# Mutating a minibinder against Micromonas Vps25

The target is vacuolar protein-sorting-associated protein 25 (Vps25) from Micromonas.

Target sequence: MAGAFAFPDFFEYPPYFTIQPTPETQRKQIELWKSLILRYCQHHKTHVLNLEEVDHPLFSNPRCDRKLSLDARRTLVDELAKGGGAEWLGSGRTRCVVLWRSVASWGEAMHAWACELGHQGTVVTVGEIADSREGPGGDFVGVDAEIVVRAARYLEATGKAAVLVGEGGDDTGVKFL

Starting binder: SSERERIKEELRRIIRPLQIPIDGLRRLLKKLNASDGSEEIIKMEEETDEEILELARPKDKVYKMLRALE

Computed backbone of the complex, before any changes:
Amino acid sequence: MAGAFAFPDFFEYPPYFTIQPTPETQRKQIELWKSLILRYCQHHKTHVLNLEEVDHPLFSNPRCDRKLSLDARRTLVDELAKGGGAEWLGSGRTRCVVLWRSVASWGEAMHAWACELGHQGTVVTVGEIADSREGPGGDFVGVDAEIVVRAARYLEATGKAAVLVGEGGDDTGVKFL
Amino acid sequence: SSERERIKEELRRIIRPLQIPIDGLRRLLKKLNASDGSEEIIKMEEETDEEILELARPKDKVYKMLRALE
């Protein structure tokens, strides 16, 4: 079980729960929030965020009765996405994948795992990869399917795997080449 | 505790036979991969890929139950 997460000092500063209009202040504010989002999600192993979760602890401070608005949350995810720290899920801009570890890093770990265990030339399901006790270890145990699929797509783009889609989301497989 | 351990053991007993044909098909894939890569062999690989996915679905569901108890 992870230890308690320590929120940074700006989380107790009520004005920073509203996107600031002055460009220099806004830039600093956004960088603080981006860092917080990545650290929080890494600490809690949160791979998918639902921005419509009104009282989500990442975006809400009840001690000073402040919450980021949905539009502010979207702005922060847009800024993370520019640097590769997040990706939108679907078209509604309400859910996203948080990538505190890059897709490429996940992909290389998955490929190394597959090679070590002799999976080249075979098919392994998303569920098997996410739940494998034989793989690269801790970071893949309990990992969200969205991460596994993206890692597999990365390997596909670099010629190291093919993604096979079955009926339903859980039926996705990875053929290692 | 004691009941939880009995349930986990039952789930393992269900998973074991479900894994056997999947392992067999993976071995077949390795033999097909080592072949000439003819159109017929490629078709067999594709069919075998799909069969592995289909057979793995019920096994993965039972394994998920086991993990929830560990």

All structures and outcomes here come from computer predictions, and none is a laboratory measurement.

## Along the binder's second helix

Step 1 is Y63K, and the calculation favors it. In the binder's second helix, Tyr63 rests against Asp131 in a target loop, whereas Lys63 forms a salt bridge with Glu134 of the same loop. A flexible, positive side chain probably suits this acidic patch better than an aromatic ring. Although the binder's Ile52 eases away from the target's Val123, Y63K is carried forward in the best design so far.

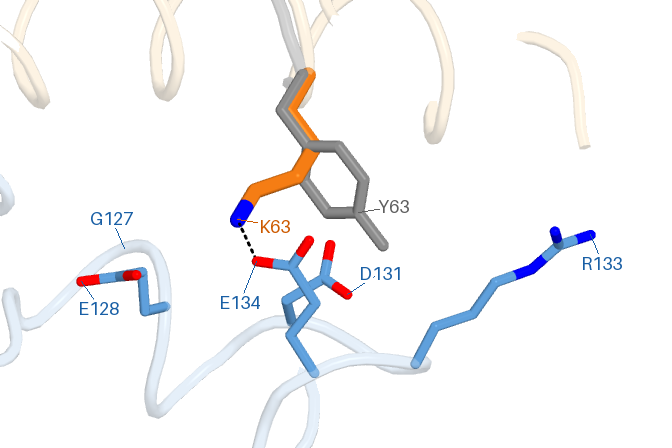
Y63K near the target's Asp131 and Glu134, with the old side chain in gray, the new one in orange and target residues in blue. Throughout, dashed lines are the polar contacts of just the one model drawn; a bond that most other predictions lack is treated as absent in the text.

Step 2, I52S, is predicted to be severely damaging, and the model can no longer place the binder with confidence. Ile52 only grazes the target's Val123, which hardly explains so large an effect. Its hydrophobic bulk may help hold the binder's helices together, a job a small polar serine would do poorly.

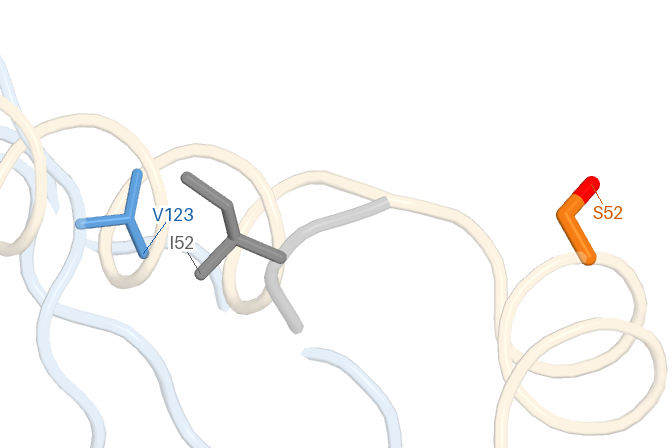
I52S laid onto the earlier design's pose, beside the target's Val123.

K64R, in step 3, is disfavored by the calculation. Both lysine and arginine at this binder position form a salt bridge with the target's Asp170, and Ile52 even regains its contact with Val123. The contacts do not explain the setback, and Lys64 stays.

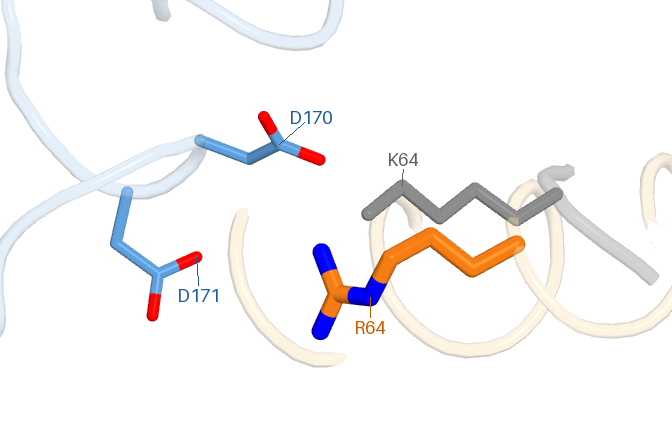
K64R with the target's Asp170 and Asp171.

The charge reversal R67E, step 4, is predicted to be damaging. The binder's Arg67 pairs with the target's Asp131 while lying against the similarly charged Arg133. Glutamate removes that awkward pairing of arginines, but it gives up the salt bridge and brings negative charge close to Asp131. The aspartate appears to be the neighbor that matters more.

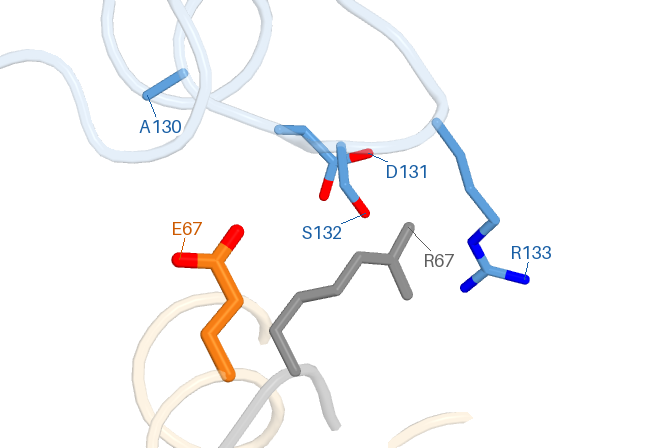
R67E beside the target's Asp131, Ser132 and Arg133.

## The first helix, and Glu45 on the second

Step 5 makes Q19H, which the calculation strongly disfavors. Gln19, in the binder's first helix, has no consistent contact with the target, yet the histidine variant has no reliable predicted placement. The contacts offer no explanation, though an effect on the binder's own shape is possible.

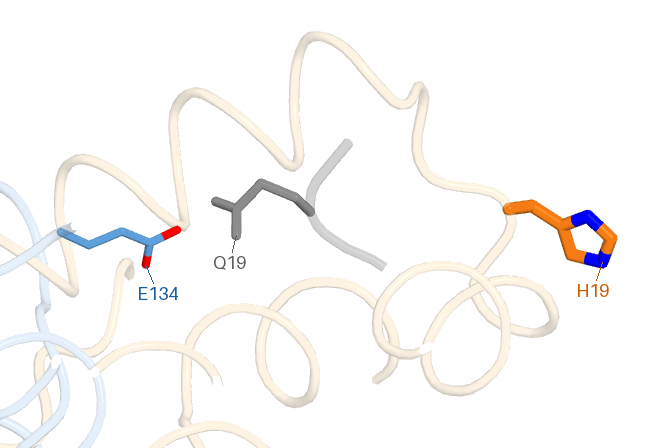
Q19H laid onto the earlier design's pose, with the target's Glu134.

In step 6, R26K is predicted to be tolerated, with essentially no change. The binder's Arg26 lies against the target's Thr122, hydrogen-bonds to the backbone of Val123 and forms a salt bridge with Glu128. Lysine loses only the backbone bond, which suggests that this bond is dispensable while the charge pair holds. With nothing gained, the best design so far keeps arginine.

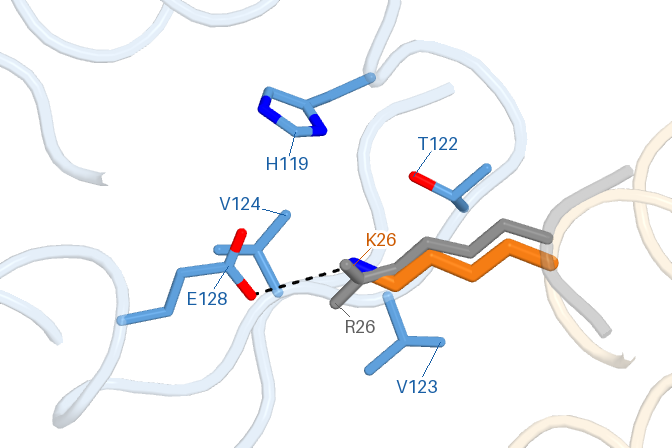
R26K with the target's Thr122, Val123 and Glu128.

Step 7 tries E45D and is predicted to be highly damaging, leaving the binder's position on the target uncertain. Glu45, in the binder's second helix, makes only glancing contact with the target's Lys175. Aspartate keeps the charge but has less reach and is less at home in a helix. Either could contribute, although that faint contact alone does not account for the result.

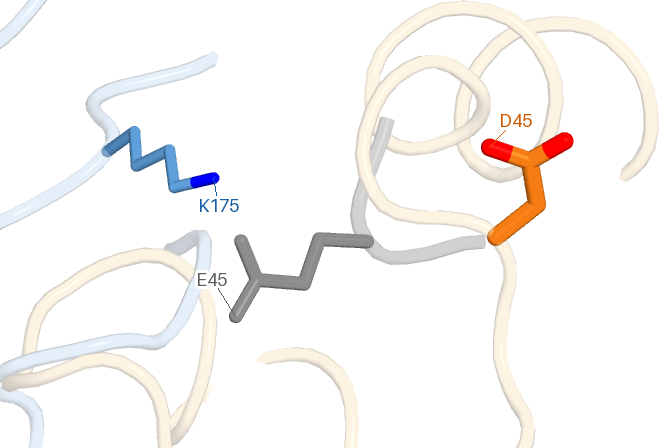
E45D laid onto the earlier design's pose, near the target's Lys175.

The calculation comes down heavily against R26W in step 8. No trustworthy complex emerges, so there are no new contacts to read. Tryptophan cannot reproduce arginine's salt bridge with the target's Glu128, and its broad, rigid ring may fit poorly beside Thr122 and Val123.

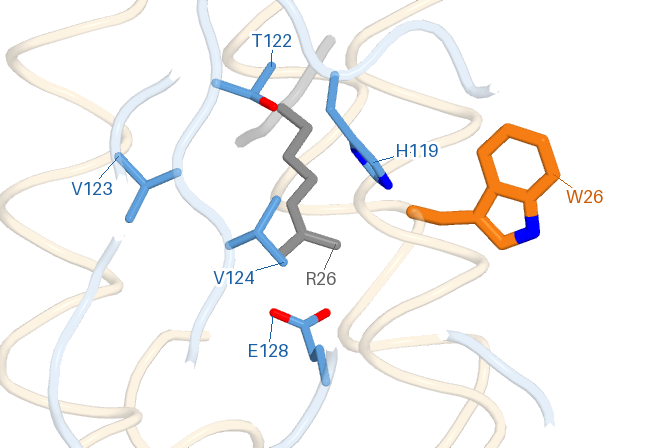
R26W laid onto the earlier design's pose, with the target's Thr122, Val123 and Glu128.

## Around the target's Val123, Thr125 and Glu128

Step 9, D60N, is predicted to be advantageous. Asp60, in the binder's second helix, hydrogen-bonds to the target's Thr125. Asparagine keeps that bond and adds others to Asp171 and the backbone of Asp170. The likely benefit is that a side chain of nearly the same shape can now donate hydrogen bonds and no longer carries negative charge into acidic surroundings. The binder's Lys59 also settles against Glu128, and Arg67 moves away from Arg133. D60N joins Y63K in the best design so far.

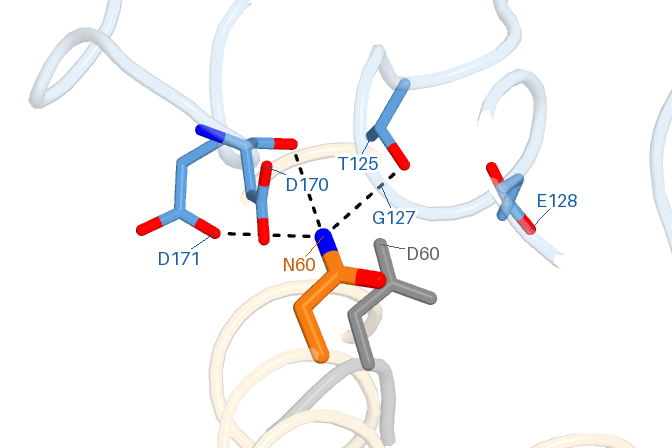
D60N among the target's Thr125, Asp170 and Asp171.

R26Y follows as step 10 and is strongly disfavored by the calculation. Tyrosine preserves arginine's contact with the target's Thr122 and its hydrogen bond to the Val123 backbone, but the salt bridge with Glu128 disappears. Lysine kept the bridge, lost the backbone bond and was tolerated, so the comparison points to charge as the more valuable feature.

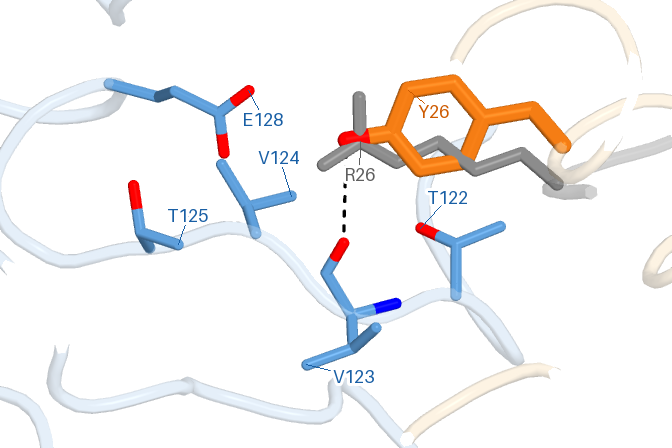
R26Y with the target's Thr122, Val123 and Glu128.

For step 11, L53Y, the prediction is severe damage. The binder's Leu53 nestles against Val123 and Leu164, a hydrophobic patch on the target's strands. With tyrosine, the model finds no dependable arrangement of the complex. The longer ring and its polar tip may be more than this spot can accommodate.

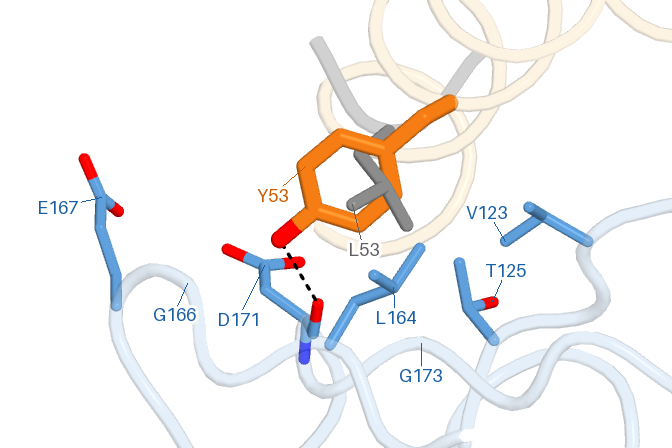
L53Y near the target's Val123 and Leu164.

Step 12 introduces R26H, which is predicted to be very damaging. Histidine retains the hydrogen bond to the target's Val123 backbone but loses both the Thr122 contact and the Glu128 salt bridge. Short and mostly uncharged, it reinforces the inference that binder position 26 needs reach and a positive tip.

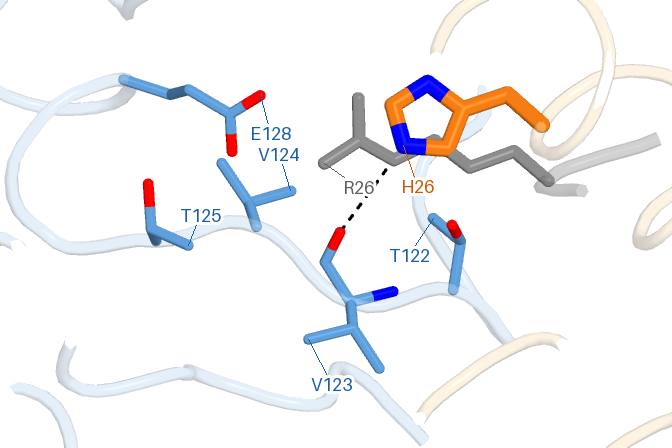
R26H beside the target's Thr122, Val123 and Glu128.

With N60H, step 13 is sharply disfavored by the calculation. Histidine leans against the target's Gly127 and Asp170 and hydrogen-bonds to the latter, but gives up asparagine's bonds to Thr125 and Asp171. The binder's Lys59 also loosens against Glu128, and Arg67 returns toward Arg133. The ring seems to fit this polar site less well than a compact amide.

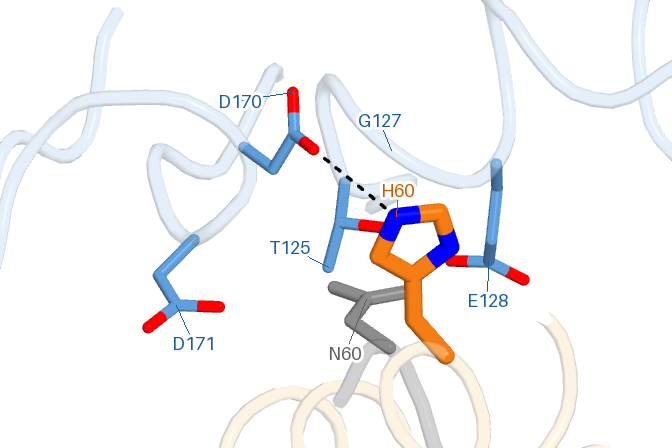
N60H with the target's Thr125, Gly127, Asp170 and Asp171.

## Beside the target's Lys175 and Thr125

Step 14 is L29S, a mutation the calculation favors. Leu29, in the binder's first helix, simply rests on the target's Thr122. Serine keeps that contact and adds hydrogen bonds to the Gly121 backbone and to Lys175, so a small hydroxyl appears better matched to these polar groups than a hydrophobic side chain.

The changes spread along the binder. Lys30 now touches the target's Gly121, Glu45 forms a salt bridge with Lys175, and Arg67 hydrogen-bonds to Ser132. In exchange, Asn33 loses its bond to the Gly121 backbone, and Asn60 loses those to Asp170 and Asp171. L29S is added to the best design so far.

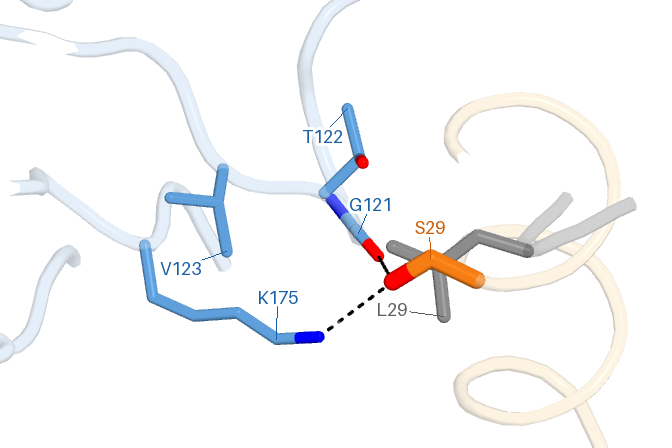
L29S with the target's Gly121, Thr122 and Lys175.

A56S, step 15, is predicted to be tolerated, making no real difference. Ala56, in the binder's second helix, just brushes the target's Thr125. Serine brushes Glu128 as well but finds no hydrogen bond there, while Arg67 loses its bond to Ser132. Either small side chain seems to fit, and alanine is retained.

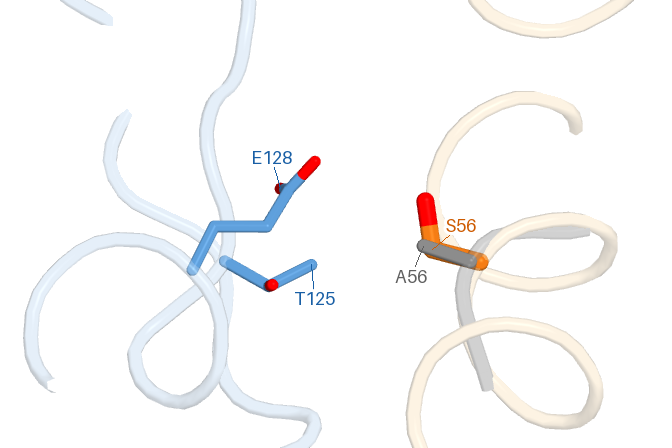
A56S near the target's Thr125 and Glu128.

In step 16, E45Q is predicted to be damaging. The binder's Glu45 now has a salt bridge with the target's Lys175, which neutral glutamine reduces to a faint contact. Ser29 loses its bond to that lysine and Arg67 its bond to Ser132, and a salt bridge gained between the binder's Arg57 and the target's Asp171 does not compensate. Taken with E45D, this suggests that both glutamate's length and its charge matter.

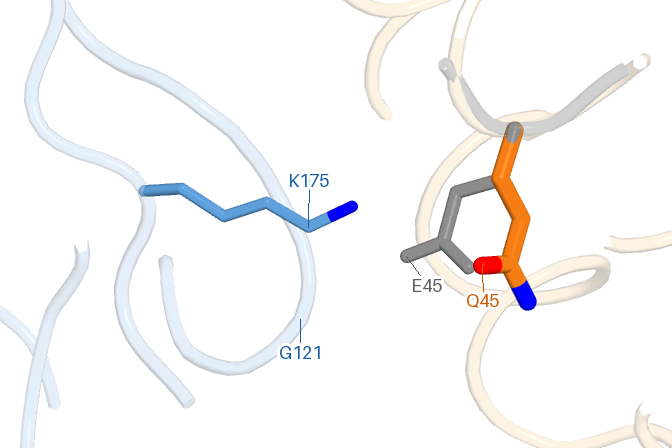
E45Q with the target's Gly121 and Lys175.

The calculation disfavors N60K in step 17. Lysine trades asparagine's hydrogen bond to the target's Thr125 for a salt bridge with Asp171. The binder picks up contacts with Thr122, Gly173 and Lys175, but its Lys59 and Lys63 sit less snugly against Glu128, Asp131 and Glu134. Histidine also lost the Thr125 bond, so keeping it may count for more than reaching a nearby aspartate.

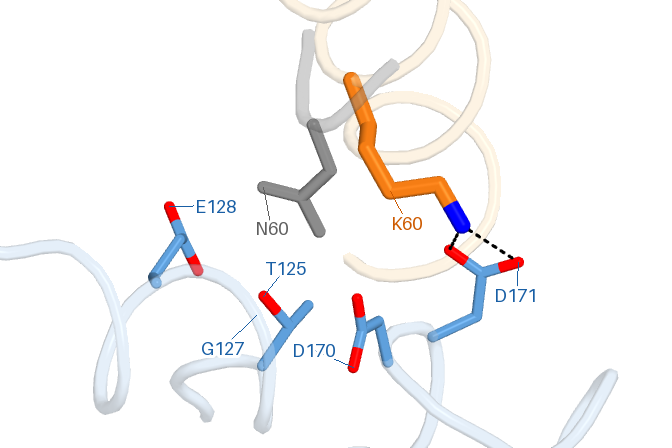
N60K among the target's Thr125, Glu128 and Asp171.

## The whole interface

The best design overall is L29S+D60N+Y63K. The calculation strongly favors it over the starting binder, and its interface is predicted with confidence.

Final binder: SSERERIKEELRRIIRPLQIPIDGLRRLSKKLNASDGSEEIIKMEEETDEEILELARPKNKVKKMLRALE

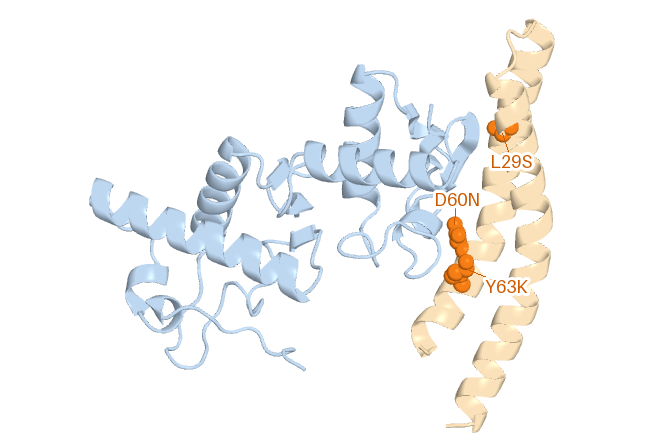
The final complex, with the target in pale blue, the binder in pale orange and the side chains that differ from the start as orange spheres.

The predictions favor a binder that offers positive charge to the target's acidic residues. Position 26 needs arginine or lysine to reach Glu128. On the second helix, Lys59 pairs with Glu128 and Glu134, Lys63 with Glu134, Lys64 with Asp170 and Arg67 with Asp131. Where the target is itself positive, at Lys175, the binder answers with Glu45 and Asp49.

Compact polar side chains are preferred at binder positions 29 and 60: serine for the target's Gly121 backbone and Lys175, and asparagine for Thr125. Leu53 covers the hydrophobic patch at Val123 and Leu164, and position 56 accepts alanine or serine. The binder's Lys30, Asn33 and Arg57 also touch the target but, like Asp49 and Lys59, were never varied.

The calculations argue against rings at binder positions 26, 53 and 60, lysine at 60, negative charge at 60 or 67, and shortening or neutralizing Glu45. They also favor keeping Gln19, Ile52 and Lys64, where the substitutions tried are predicted to be damaging for reasons the contacts do not reveal.